Side-chain changes in a minibinder against a phosphotransferase EIIA protein

The target is phosphoenolpyruvate-dependent sugar phosphotransferase system EIIA 2 from an unclassified Candidatus Hydrogenedentes, possibly a single domain of it: MNRLPDIIAERFPQLNLLIAYPALMEYAPPSEYEIPDRTSQHMILPVTLDQAVPLDMALQTMAARLSDGDAQRNDIMKLLRQAAADYPVELVPGIVMLHAHSDSVESTTILVGAGGAGWSFPGVETPAGTILALISPRSNSPEVHLAALSQLARACREGEFTRVIREPMSAEDIAGVLKTAIRKAIPDGNAEA

The starting binder has 63 residues: SLKKKNLELLKFLIERADGSLKKSLERAYKKVKEAKENEDSEDYIYYFTPTIVILLFIYLANQ

The binder has three helices. Helix 3 lays V53, I54, F57 and I58 against a hydrophobic surface that includes target L24, L91, M97, L146 and L149, while its earlier turns meet target Y87, H99 and H101. Helix 2 runs past target D86, E90 and the loop around G123, and helix 1 lies along target F12, Q14 and L15.

The structures and binding effects are all computed, not measured, and may be mistaken. A script picks the changes, and each trial is compared with the best design so far, which I call the working design.

Trial 1 makes T51S in helix 3, where the threonine rests against target Y87 and hydrogen bonds to target H99. The change is predicted to be deleterious and is dropped. Serine keeps the hydrogen bond but loses the contact with the tyrosine, which suggests that threonine's methyl group supplies useful packing.

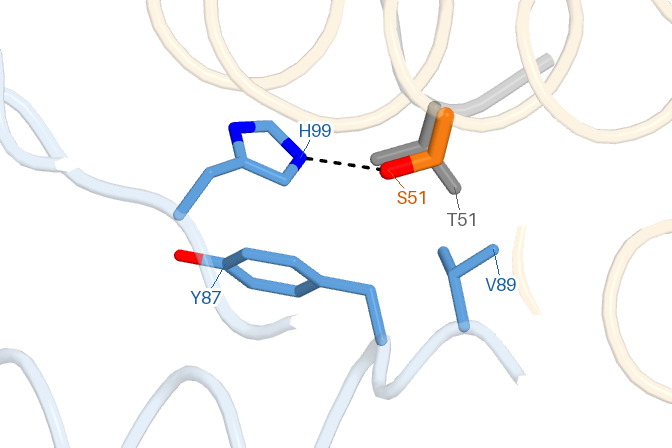
Binder T51S near target Y87, V89 and H99, with the old side chain in gray, the new one in orange and target residues in blue. Dashes in these pictures mark polar contacts in a single prediction; the description keeps to bonds found in a majority of the models.

Trial 2 combines L2N in helix 1 with L55A in helix 3. Binder L2 touches target Q14, and binder L55 only grazes target V89. The variant ranks far lower and is discarded. The calculation cannot place it reliably on the target, so there are no new contacts to read. Shrinking a leucine may remove support around helix 3, but either change could be responsible.

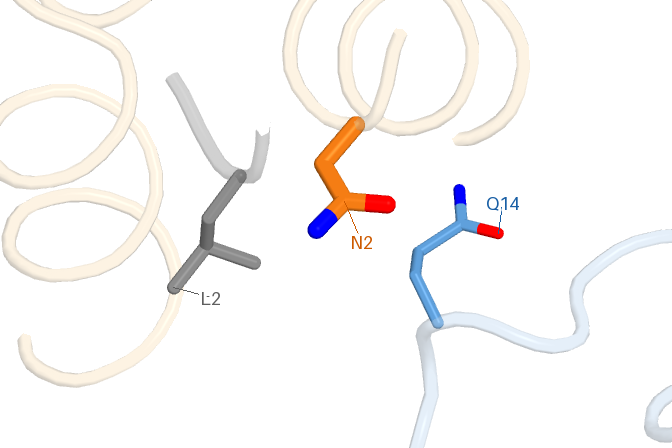
Binder L2N beside target Q14.

Trial 3 pairs K5E in helix 1 with Y44F in helix 3. The lysine lies against target Q14 and hydrogen bonds to it through its own backbone, while the tyrosine has no lasting target contact. The pair is predicted to be neutral and is not kept. Glutamate touches the target loop from F12 to L15 and bonds to the backbone of target Q14 and L15. Other contacts shift, including the loss of binder Q63 against target L4, so gains and losses may cancel.

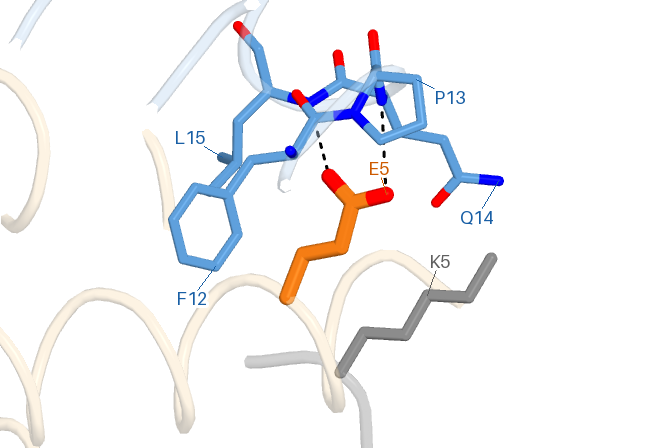
Binder K5E with target F12, P13, Q14 and L15.

Trial 4 adds a hydroxyl with F12Y in helix 1 and removes one with Y59F in helix 3. Binder F12 meets the target's own F12, and binder Y59 has no consistent partner. Predicted affinity is about the same, so the working design stands. The new tyrosine keeps the ring contact, and the new phenylalanine brushes target L4. Both positions stay aromatic, which probably explains the tolerance.

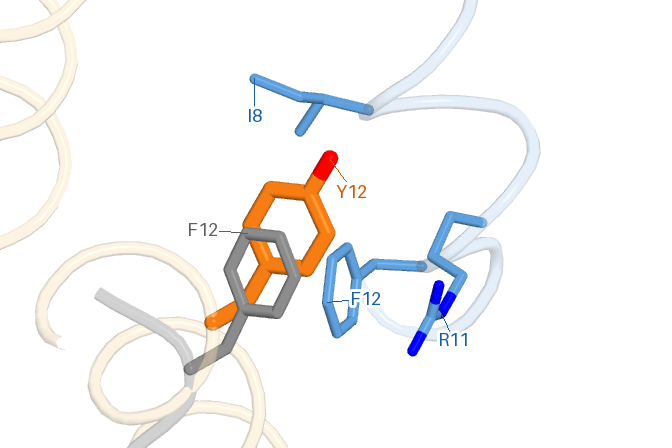
Binder F12Y among target I8, R11 and F12.

Trial 5 tries K5L, replacing the lysine beside target Q14 with a hydrophobic residue. The calculation disfavors it, and lysine stays. Leucine reaches target F12, Q14 and L15, but the backbone hydrogen bond is gone, as is the contact of binder I45 with target P142. Since glutamate is tolerated here, my reading is that this edge position suits a polar side chain.

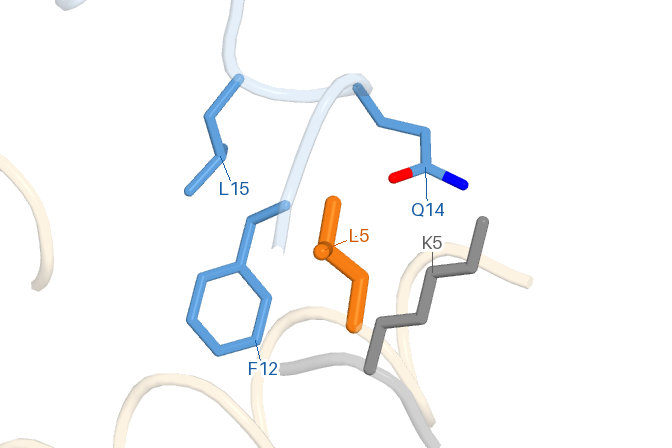
Binder K5L next to target F12, Q14 and L15.

Trial 6 makes A28I in helix 2, where the alanine has no persistent contact with the target. The modelled interface improves, and A28I enters the working design. Isoleucine reaches target Y87, and binder K31 and F48 now meet that ring too, although binder T51 lets go of it. Binder Y46 also gains target R138. The larger branched side chain probably fills spare room beside the target tyrosine, helping helices 2 and 3 enclose it.

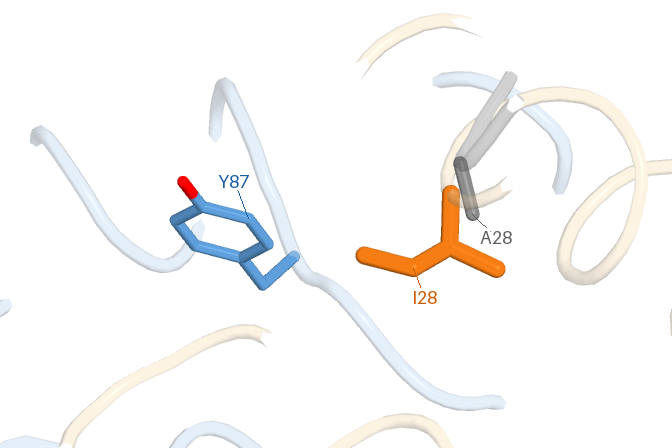
Binder A28I and target Y87.

Trial 7 introduces L9W in helix 1, at a leucine that sits against target F12 and L15. The variant ranks lower and is set aside. Tryptophan keeps those neighbors and adds target I8 and Q14, while binder F12 loses its contact with target I8. The bulky indole may crowd the packing next door, so touching more of the target need not mean fitting it better.

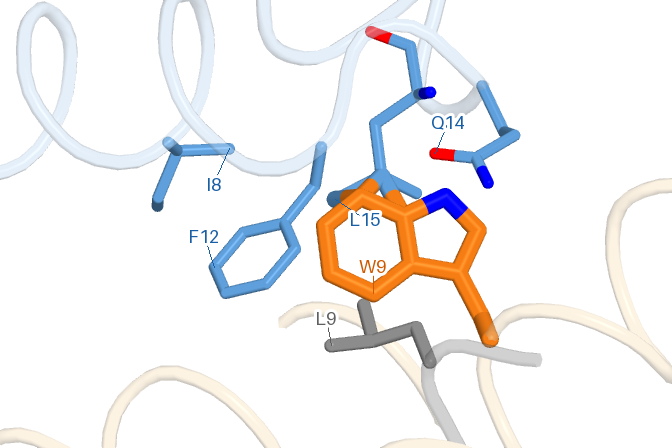
Binder L9W with target I8, F12, Q14 and L15.

Trial 8 is F48Y, on a helix 3 ring that contacts target Y87. The ranking hardly moves, and phenylalanine is retained. The new tyrosine has no stable target contact, and binder K31 also leaves target Y87, while binder T51 returns to it. The side chains around that ring seem able to trade contacts at little cost.

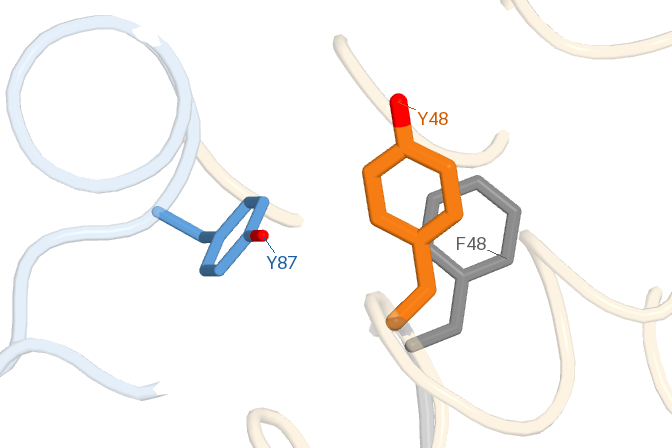
Binder F48Y shown with target Y87.

Trial 9 combines K23R in helix 2 with E42F in helix 3. The lysine lies along target G123 and E125, and the glutamate forms a salt bridge with target R138. Together they are predicted to be neutral, and neither is carried forward. Arginine makes a salt bridge with target E125, while phenylalanine gives up the charge pair and rests on target H101 and R138. A gain at one site may offset a loss at the other.

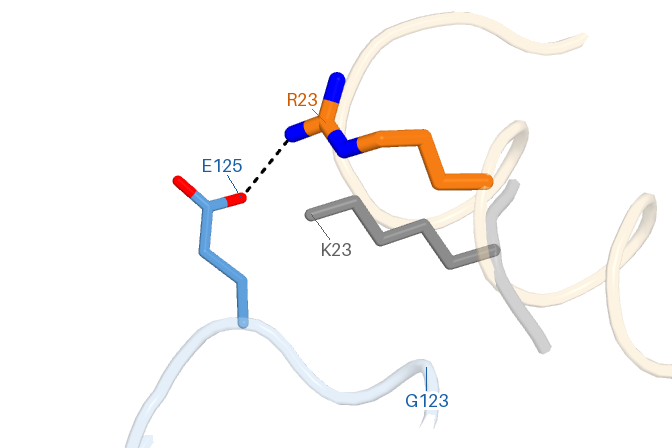
Binder K23R near target G123 and E125.

Trial 10 makes I28S and T51F together. The isoleucine contacts target Y87, and the threonine hydrogen bonds to target H99. This variant is strongly disfavored by the calculation and is dropped. No dependable bound arrangement emerges. Serine would plausibly give up the hydrophobic contact, and phenylalanine would put a large ring where a small hydrogen-bonding group sits, but the trial cannot divide the blame.

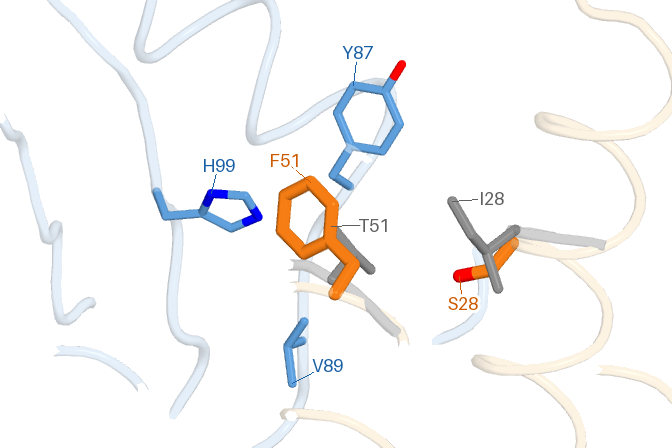
Binder T51F and I28S laid onto the working design's pose, with target Y87, V89 and H99.

Trial 11 tests L55Q, at a helix 3 leucine that rests on target V89 in the working design. Predicted affinity is lower, so leucine remains. Glutamine only skims target P88 and V89. Some contacts appear elsewhere, but binder S20 loses its hydrogen bond to target E90 and binder P50 comes away from target H99. A polar amide is probably a poor match for this nonpolar spot. The earlier variant containing L55A is also consistent with a need for hydrophobic bulk here.

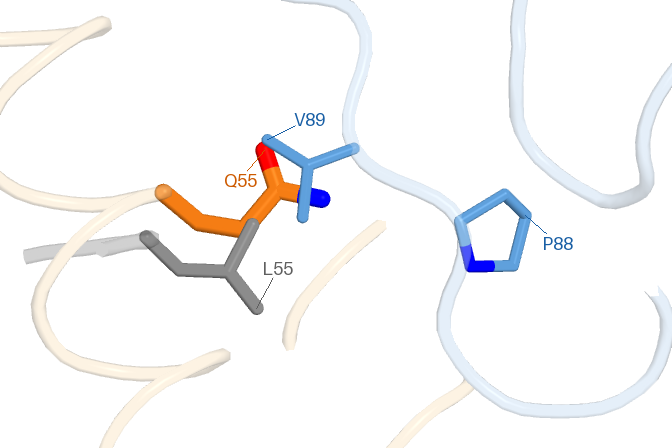
Binder L55Q beside target P88 and V89.

Trial 12 makes L9V, shortening the side chain that faces target F12 and L15. The change is predicted to be neutral and is not adopted. Valine still reaches both residues. Taken with the tryptophan result, this suggests that a modest aliphatic side chain is enough at binder position 9.

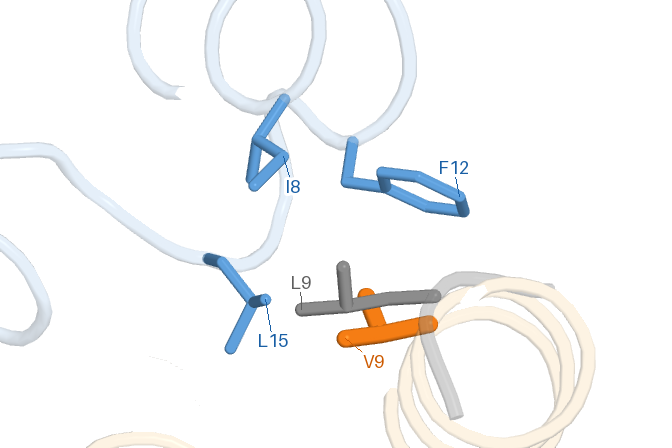
Binder L9V with target I8, F12 and L15.

Trial 13 applies T51L alone to the threonine that bonds to target H99. It ranks far lower, and threonine stays. The model finds no convincing placement for the binder. Leucine cannot make the side-chain hydrogen bond and is likely too large, as phenylalanine may be. Serine keeps the bond yet also ranks lower, so the position appears to need both the hydroxyl and the shape of threonine.

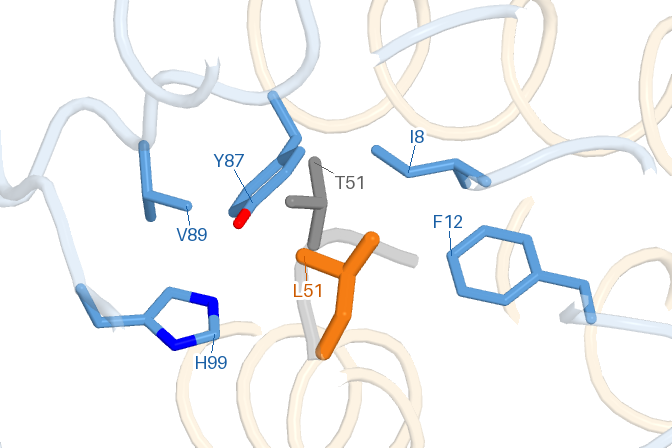
Binder T51L with target I8, F12, Y87, V89 and H99.

Trial 14 uses Y47F to remove the hydroxyl from a helix 3 tyrosine that leans on target Y87. The change is predicted to be deleterious and is left out. Phenylalanine touches the same residue, so the contacts do not explain the result. One possibility is that the surroundings favor a side chain with a polar tip.

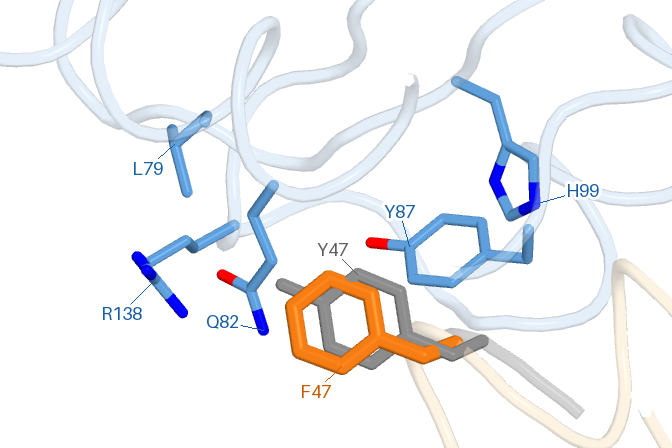
Binder Y47F among target L79, Q82, Y87, H99 and R138.

Trial 15 makes L2Q near the start of helix 1, where the leucine no longer has a regular target contact. The variant ranks higher and becomes the working design, now carrying L2Q and A28I. Glutamine has no regular partner either, and some contacts disappear elsewhere, including binder A61 against target R157. The interface offers no clear explanation, though a polar residue may simply suit an exposed helix end.

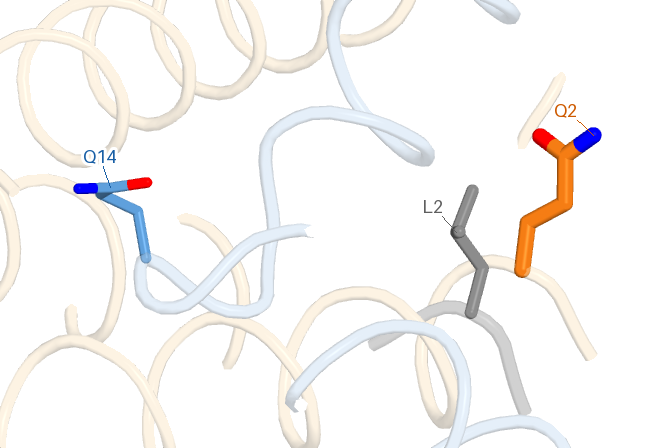
Binder L2Q shown with target Q14.

Trial 16 is K31M in helix 2. The lysine lies against target D86 and Y87 and forms a salt bridge with the aspartate. The modelled interface deteriorates, and lysine is kept. Methionine preserves the packing on both residues but cannot pair with the carboxylate. Because the two side chains are similar in shape, the lost charge is the likely cause.

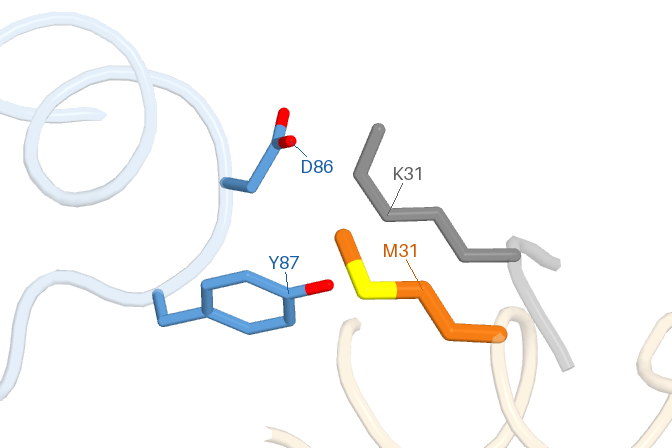
Binder K31M next to target D86 and Y87.

Trial 17 changes neighboring helix 3 tyrosines with Y46R and Y47K. Binder Y46 contacts target H101 and R138, and binder Y47 contacts target Y87. The pair is predicted to be beneficial, and both join the working design. Arginine keeps the old partners and adds hydrogen bonds to target H101 and the backbone of target R138, despite sitting near that residue's positive charge. Lysine still lies against target Y87. The binder also shifts, rearranging helix 2 contacts and bringing binder F12 against target I8 and F12. The new hydrogen bonds are a plausible reason, but neither change is tested alone.

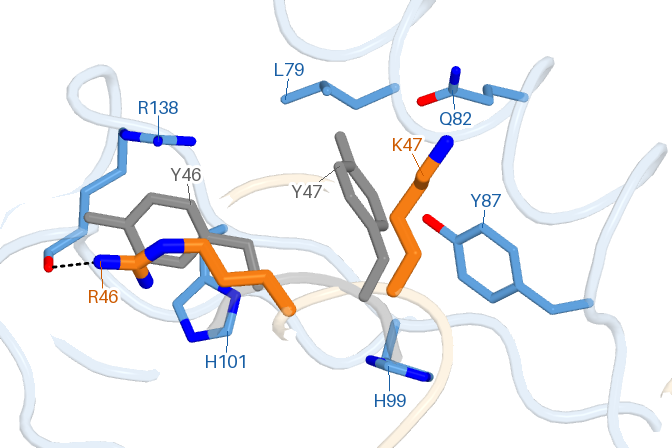
Binder Y46R and Y47K with target L79, Q82, Y87, H99, H101 and R138.

Trial 18 makes K5E on its own, at the lysine that still touches target Q14. Predicted affinity is essentially unchanged, and the working design keeps lysine. Glutamate again contacts target F12, Q14 and L15 and bonds to the backbone of the latter two. Those bonds may only repay the cost of taking a carboxylate partly out of water.

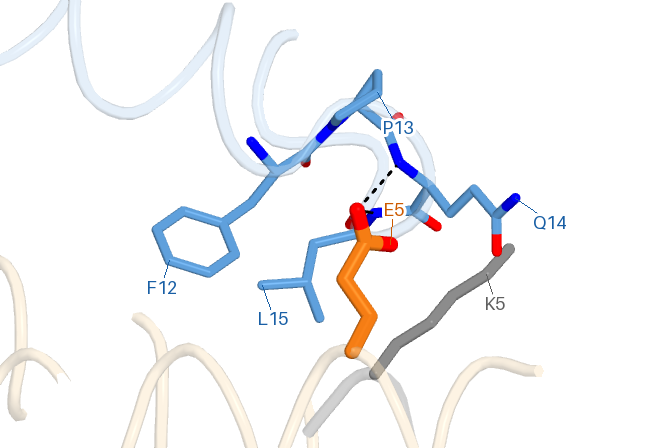
Binder K5E alongside target F12, P13, Q14 and L15.

The best design overall carries L2Q, A28I, Y46R and Y47K, ranks far higher than the start, and has a confidently predicted interface: SQKKKNLELLKFLIERADGSLKKSLERIYKKVKEAKENEDSEDYIRKFTPTIVILLFIYLANQ

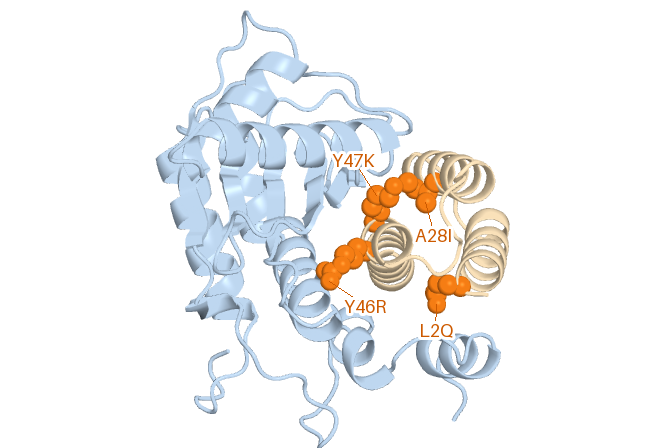
The whole final complex, with the target in pale blue, the binder in pale orange and the side chains that differ from the start as orange spheres.

For this target, the predictions favor a hydrophobic face on helix 3 with specific polar contacts beside it. Binder P50, V53, I54, L56, F57, I58 and L60 cover the largely nonpolar surface, although no trial varies them. Among the tested positions, binder 51 looks the most demanding, with threonine against target H99 preferred to both smaller and larger replacements. The calculation also favors isoleucine at binder 28 against target Y87, a positive charge at binder 31 for target D86, and leucine at binder 55 near target V89.

Arginine and lysine at binder 46 and 47 are favored as a pair, facing target H101, R138 and Y87, while binder E42 and D43 form salt bridges with target R138. On helix 1, the predictions favor glutamine at position 2, a polar residue at 5 and a modest aliphatic one at 9. They argue against extra bulk at binder 9 or 51, a polar amide at 55, and purely nonpolar replacements at 5, 31 or 47. Adding contacts along the target's F12 to L15 loop is not enough by itself to raise predicted affinity.